A tyrosine on one of the target's strands offered a binder both a broad ring to lean on and polar groups to pair with. That target was a DUF551 domain-containing protein from Bacteroidales, and our partner for it was a 63-residue minibinder.

The target sequence: MKQTIKEAAREAIHKHYNCNGTYPCSEREYCEHCNGHNTAFDCCECGADEFKEGFIAGANWHINSVWHKTKDEVPQAHGEYENEHYPQIPCLVYGKLSTGTGYGVRYWNVTEQCWDDEECDDYECSKDAIEEWAYLDDLILTE

The starting binder: SNYAMALFAILAKRIFERNDSTDAAIDVLLKIIKYPSKKKGLDKDRMLSVLEEELSIFKKKNQ

Folding the sequences together gives this model.
């Protein structure tokens, strides 16, 4: 079964090395990218495996780097939220929620200094109920 | 982009692993997909496919 991150890494390898990235490289007698073929080997000499591992490692680092500890800081009204009268900052939070312990989408109410619910219309919990949080805008990336 | 989908896949795996129930995790991921991002290029159909794949992987691991 194909993992989405592994599939994305394979596509990036093909684009970078202009090769199929098949491991082992059994479909060619000679590959200019790895300077030859070796039957029964588990690696490609052109660096495609290293590229794949780097791509996956970078994505993991990215997701691990967006989290903030609530004890250290709370969300800030920045960008478009700086001009709102009643800023409610959309976040993914981890804590003891009405939906159970785990992750949930909650809105930090800057005015009231508390977490509003996932519909952004009622109080959900106090600041300290949430262990860590991330801005949704940092989790959802485009291009 | 493939990178964006890779990030979402990693996030989905984390959410399935750490939420009290699979149904709660699905609800969270659907909220993230439906979030009205102002950034152009968000492929919601691909995100749904990623959610389905990660759910399938998670269920097989927890049989």
């Amino acid at each position: 079964m194909k993992q989405t991150i592994k599939e994305a890494a394979r596509e990036a390898i093909h684009k970078h090395y202009n090769c199929n990235g098949t491991y082992p490289c059994s479909e060619r007698e000679y590959c200019e990218h790895c300077n030859g073929h070796n039957t029964a080997f588990d690696c490609c000499e052109c660096g495609a495996d290293e590229f794949k591992e780097g791509f996956i490692a970078g994505a993991n680092w990215h997701i691990n780097s967006v989290w903030h500890k609530t004890k250290d800081e709370v969300p800030q009204a920045h960008g478009e939220y700086e001009n709102e009268h009643y800023p409610q900052i959309p976040c993914l939070v981890y804590g003891k929620l009405s939906t159970g312990t785990g992750y949930g989408v909650r809105y930090w109410n800057v005015t009231e200094q508390c977490w509003d619910d996932e519909e952004c219309d009622d109080y959900e919990c106090s600041k300290d109920a949430i262990e860590e949080w991330a801005y949704l805008d940092d989790l959802i990336l485009t291009e | 982009s493939n990178y964006a989908m890779a990030l979402f896949a990693i996030l989905a795996k984390r959410i399935f692993e750490r939420n009290d129930s699979t149904d709660a995790a699905i609800d969270v991921l659907l909220k993230i997909i439906k979030y009205p991002s102002k950034k152009k290029g968000l492929d919601k159909d691909r995100m749904l496919s990623v959610l389905e794949e990660e759910l399938s992987i998670f269920k097989k691991k927890n049989q």

The tyrosine was Y103. The binder's first helix ran from the target's F55, past A59 and I63, to Y103, while its second helix reached the target's L136 to T142 stretch. All structures were models, and every effect on binding was predicted from them, never measured. Each trial made replacements in the best binder so far, the template.

In trial 1, the Y3F variant was predicted to bind about as well as the template. On the binder's first helix, Y3 had packed against the target's F55, A59 and L141 and hydrogen-bonded to H62. Phenylalanine lost that bond and L141 but lay against F55, G58 and A59, so the hydroxyl seemed dispensable. The template stayed.

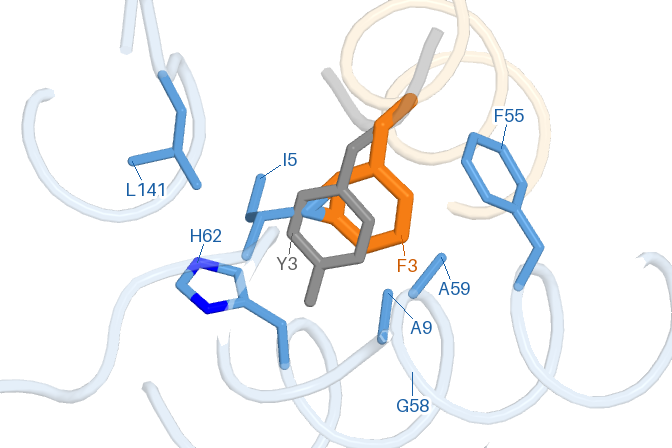
Y3F beside target F55, A59 and H62, with the old side chain gray, the new one orange and target residues blue. Each close-up shows one of several predicted models, with close polar atoms joined by dashes; some don't hold up in repeat predictions, and the text doesn't count them.

In trial 2, Y35H left predicted binding where it was. This second-helix tyrosine had touched the target's P90, L136 and I140 and hydrogen-bonded to D137. The smaller histidine kept only P90 and L136, at no apparent cost, and was set aside.

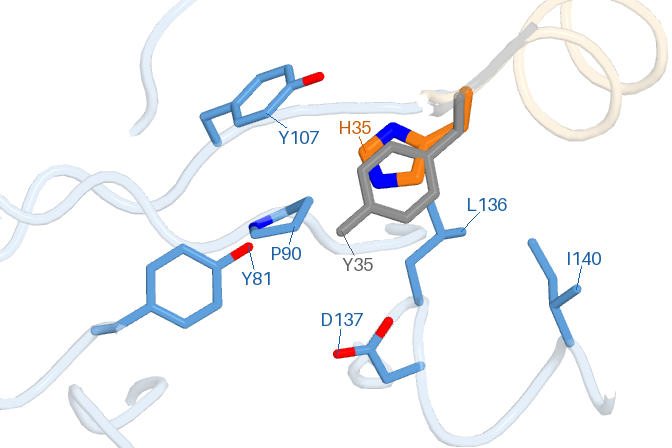
Y35H with target P90, L136, D137 and I140.

For trial 3, R14M/R18I/N19M, the predicted outcome was a loss of affinity. At the end of the first helix and in the following loop, the original residues had all hydrogen-bonded to the target's Y103, and both arginines had formed salt bridges with E132. Their hydrophobic successors merely rested on Y103, and binder D20 lost its bonds to target T101. Together, this suggested that the patch needed polar partners.

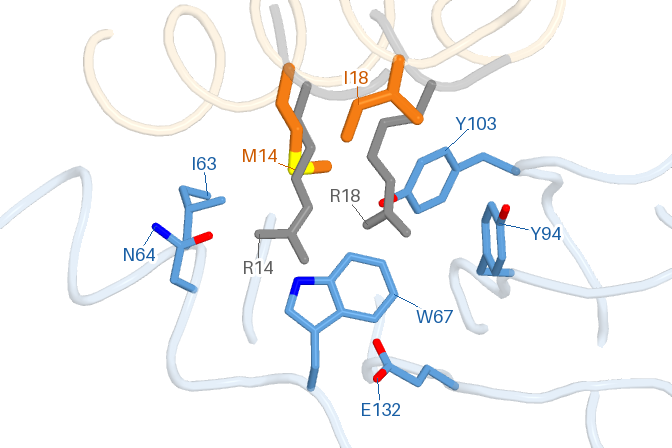
R14M and R18I near target N64, Y103 and E132.

When trial 4 introduced I15K/N19K, what we saw was far looser predicted binding. The binder's I15 and N19 had both sat against target Y103, and the variant had no reliable bound arrangement. Adding positive charges beside the binder's arginines may have been the trouble, but neither lysine could be singled out.

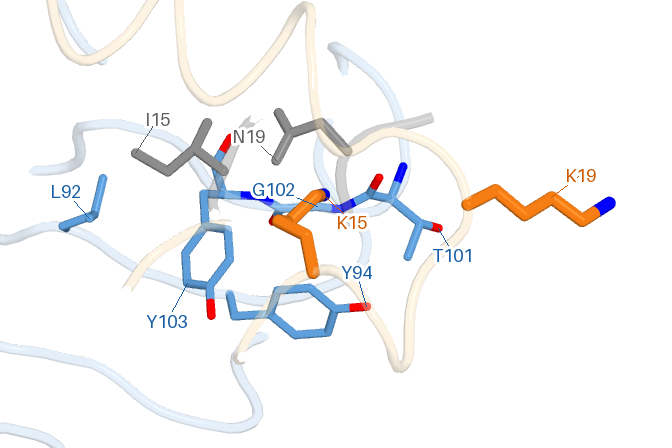
I15K/N19K laid onto the earlier design's pose, near target L92, G102 and Y103.

Trial 5 tested L7Q/V28A/Y35H, which came out ahead of the template in the predictions. On the first helix, Q7 kept leucine's contacts with target A59, H62 and I63, lost L141 and added a hydrogen bond to H62. On the second, A28 only grazed Y103 and G104, where valine had packed, and H35 now bonded to D137. Binder F8, L11 and I32 also found new hydrophobic contacts, so the helices may have settled differently. No single replacement could claim the gain, and all three entered the template.

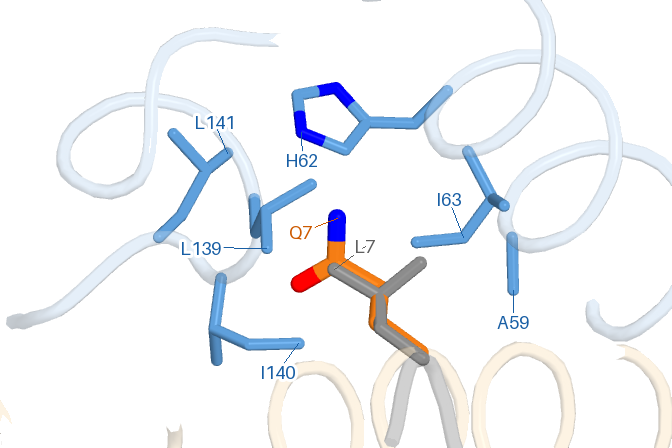
L7Q among target A59, H62, I63 and L141.

In trial 6, A6F/L11A/K38D probably left the binder holding far less tightly, by the model's estimate. On the first helix, A6 had fitted against target I5 and F55, and L11 against L92; on the second, K38 had paired with E80. No dependable complex emerged. Crowding at position 6, a cavity at 11 and charge repulsion at 38 were all plausible causes.

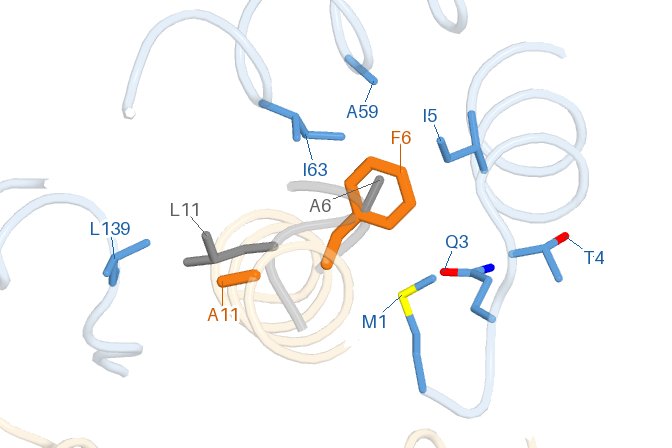
A6F and L11A near target I5, I63 and L139.

In trial 7, the Y3F/Q7L variant was expected to bind more avidly than the template. F3 gave up tyrosine's hydrogen bonds to the target backbone at G58 and A59 but reached I5. The restored L7 exchanged the H62 bond for packing on I140 and L141. Since Y3F had been neutral earlier, leucine's fit to this greasy surface was a tempting explanation, though the background had changed. Both were carried forward.

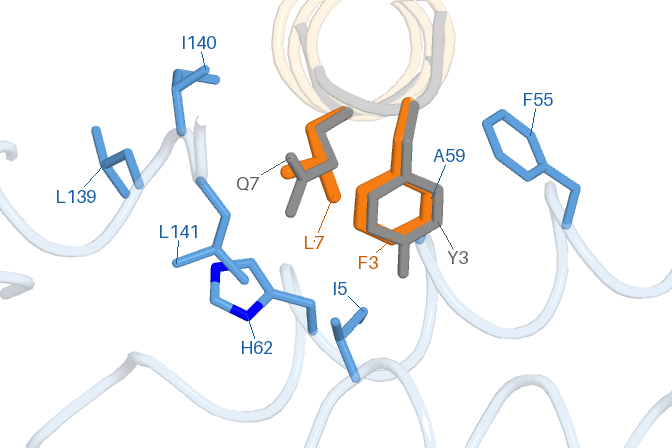
Q7L and Y3F with target F55, A59, H62, I140 and L141.

In trial 8, P36Y shifted predicted binding favorably. The proline, in the binder's second helix, had made no lasting contact. Tyrosine packed along the target's L136, D137, L139, I140 and T142 and hydrogen-bonded to the backbone there. Its ring and hydroxyl apparently suited a site mixing hydrophobic side chains with available backbone groups, and removing proline may also have steadied the helix. Y36 joined the template.

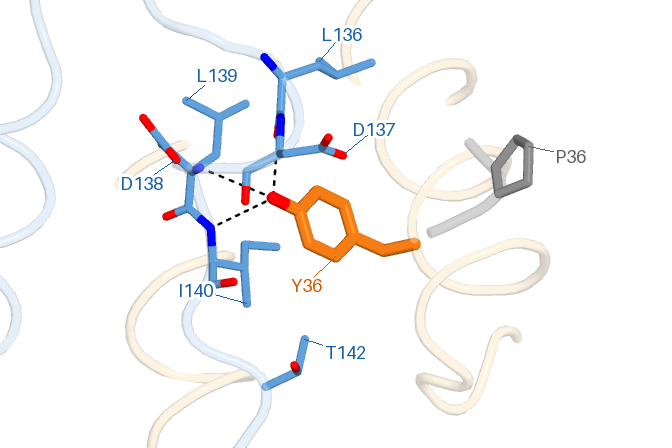
P36Y, with the old binder laid onto the new pose, beside target L136, D137, L139, I140 and T142.

For trial 9, N19V/A28V/H35S, the forecast was lower affinity. Valine in the binder's loop still touched target G102 and Y103 but could not make asparagine's bond to the backbone, and neighboring D20 let go of T101. V28 packed on target G104, while S35 lost the D137 bond and hardly reached L136. Either polar loss might have outweighed the added packing.

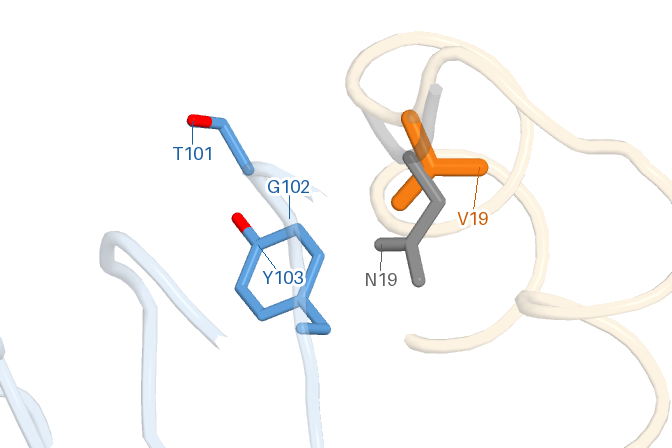
N19V beside target T101, G102 and Y103.

With S21R in trial 10, we saw steady predicted binding. Arginine packed on the target's T99, which the loop serine had only brushed. Extra contact at this edge apparently added little, and the template stood.

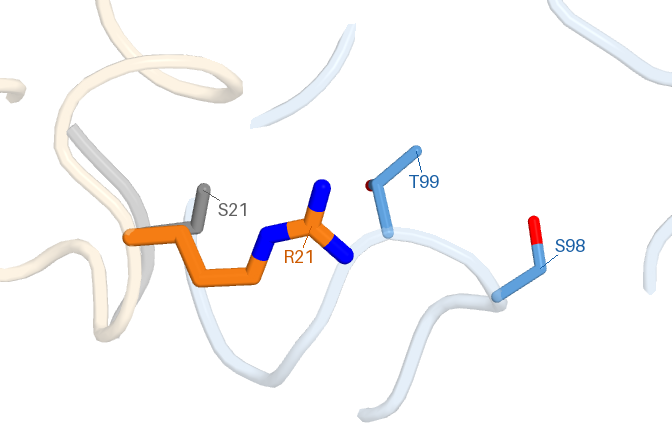
S21R near target S98 and T99.

Tested in trial 11, L11E was predicted to fall behind the template. Like the leucine, this first-helix glutamate touched target L139, and it even added a hydrogen bond to W67, although binder R14 lost its bond to N64. The likely cost was placing a charge in hydrophobic surroundings, which the new bond did not repay.

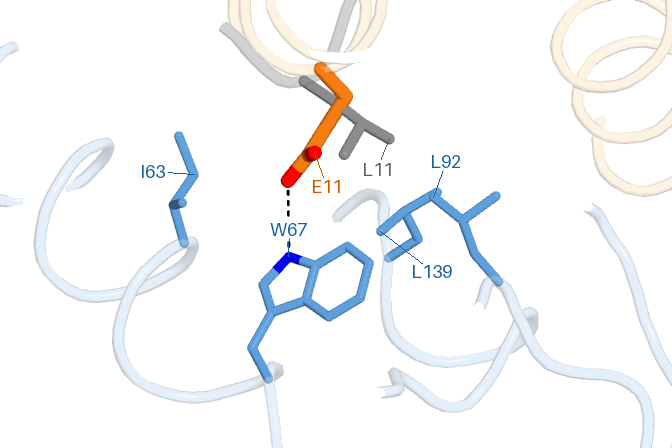
L11E among target I63, W67, L92 and L139.

In trial 12, L7A/R14L/R18E probably weakened the binder's hold, according to the model. Alanine scarcely reached the target's A59, I63 and I140, which leucine had covered. L14 lost the bond to target N64, and E18 lost the bond to Y103 and the salt bridge with E132, itself an acid. Both packing and polar pairing suffered, so the blame could not be divided.

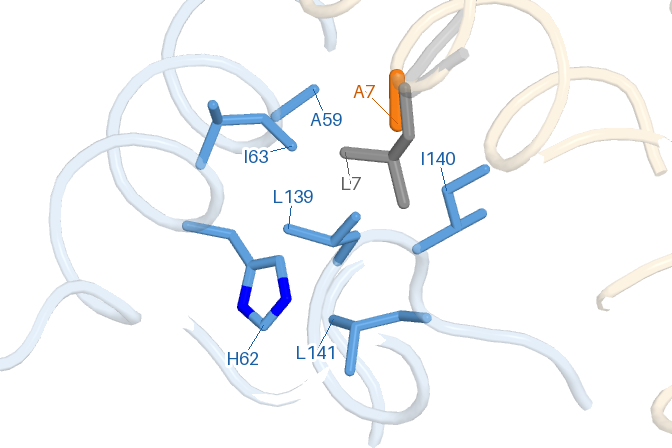
L7A with target A59, H62, I63, I140 and L141.

In trial 13, the N2I/L7I/R18K variant was computed to bind about as well as the template. At the start of the first helix, I2 traded a hydrogen bond to target E11 for packing on target A8, E11 and K15, while I7 kept leucine's partners. K18 touched Y103 without arginine's hydrogen bond or E132 salt bridge, so those links seemed less than essential, unless another replacement compensated. None was kept.

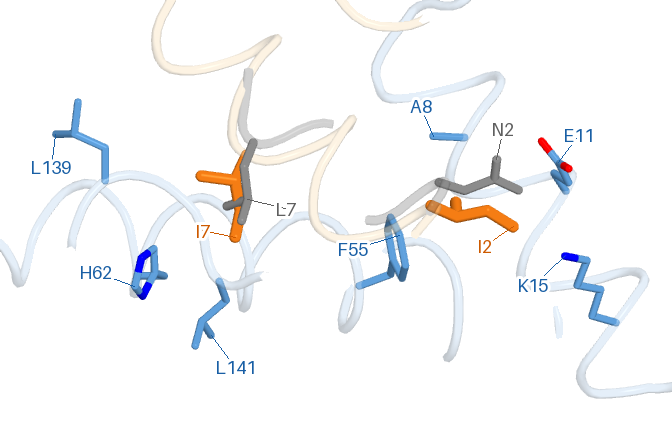
L7I and N2I with target A8, E11, K15, H62 and L141.

In trial 14, L7I alone left predicted binding unchanged. Isoleucine met the same target residues, A59, H62, I63, I140 and L141, suggesting that either branching pattern could fill this space. Leucine remained.

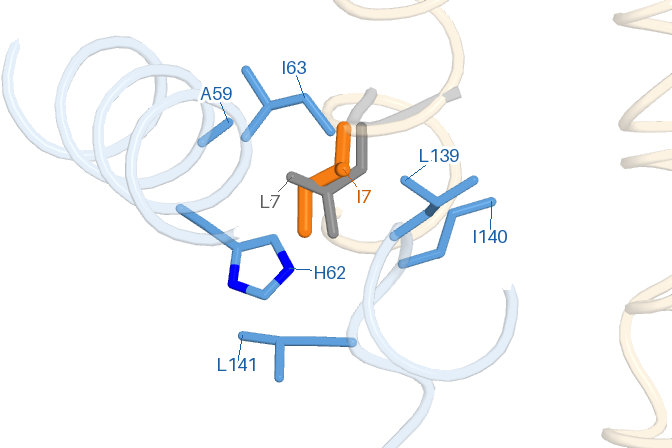
L7I among target A59, H62, I63, I140 and L141.

For trial 15, F3Y/H35Y/K40H, the prediction was no change in affinity. Y3 still lay on target F55 and A59. On the second helix, Y35 kept the bond to target D137 and reached P90, and H40 added its own D137 bond while staying on T142. Binder Y36 lost contact with L139, perhaps offsetting these additions, and the template was retained.

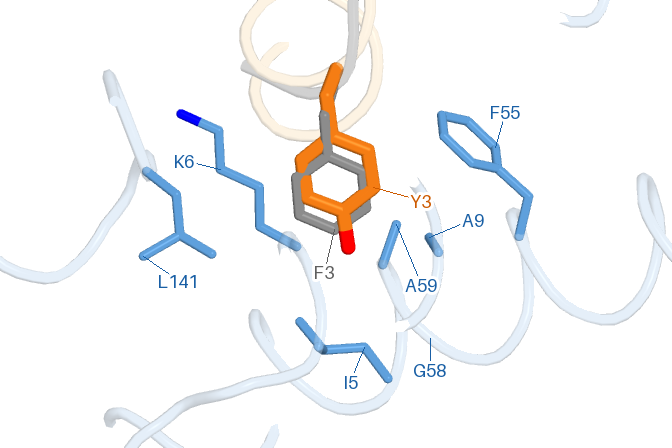
F3Y near target I5, F55, G58 and A59.

When trial 16 introduced H35Y by itself, modelled binding held steady. Tyrosine again added packing on target P90 and D137, while neighboring Y36 lost packing on D137 and L139. As in trial 2, the two rings looked interchangeable, and histidine stayed.

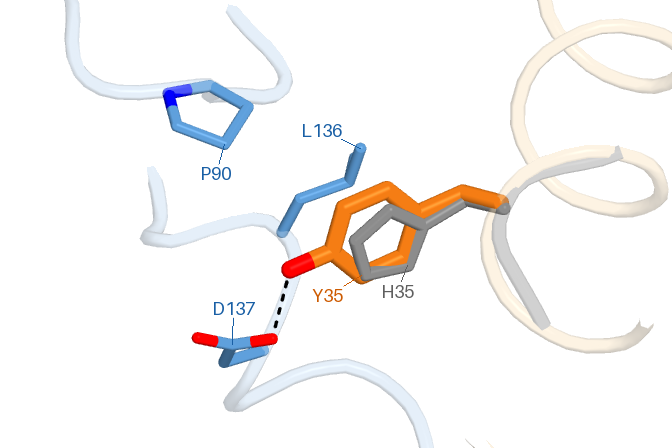
H35Y beside target P90, L136 and D137.

Trial 17 tested N19F/K40R, which was predicted to finish far behind the template. F19 touched target Y103 but lost G102 and the backbone hydrogen bond. R40 gained a salt bridge with target D137, while binder R14 left Y103 and binder K31 lost its salt bridge with E119. A bulky ring may have unsettled the loop, though the replacements were not separated.

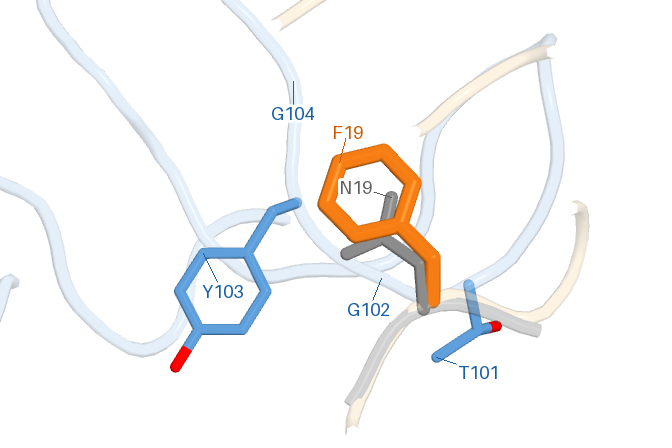
N19F with target T101, G102, Y103 and G104.

The best design overall was therefore the template from trial 8, carrying Y3F/V28A/Y35H/P36Y. It had a confidently modelled interface and was predicted to bind far better than the start.

Its sequence: SNFAMALFAILAKRIFERNDSTDAAIDALLKIIKHYSKKKGLDKDRMLSVLEEELSIFKKKNQ

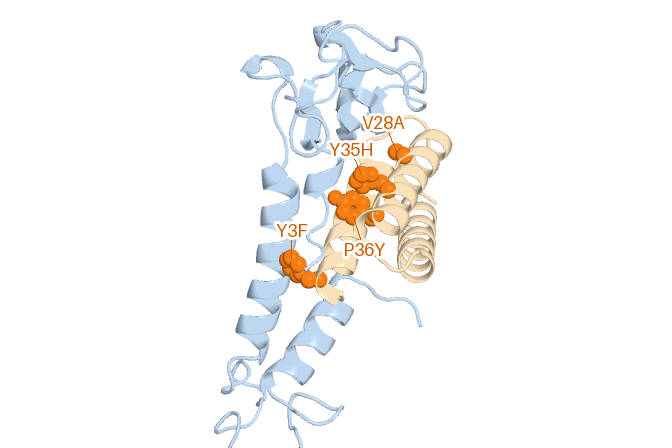
The final complex, with the target pale blue, the binder pale orange and side chains that differ from the start as orange spheres.

So what did this target want? Along the binder's first helix, the predictions favored a hydrophobic face: an aromatic ring at position 3 over target F55, leucine or isoleucine at 7 against A59, I63 and I140, and leucine at 11 beside L139. On the second helix, they favored tyrosine at 36 along the target's L136 to T142 stretch, the only replacement that improved the prediction by itself, with histidine or tyrosine at 35 near D137.

Around target Y103, they favored keeping the binder's R14, I15 and N19, with a positive residue at 18. Every variant that replaced R14 or N19 fared worse, although always in company with other replacements. The predictions argued against an acid at 11 and, more tentatively, against stripping the polar groups around Y103, adding lysines at 15 and 19, or combining bulk at 6 with alanine at 11 and an acid at 38. Extra contacts at binder positions 21 and 40 brought no evident reward.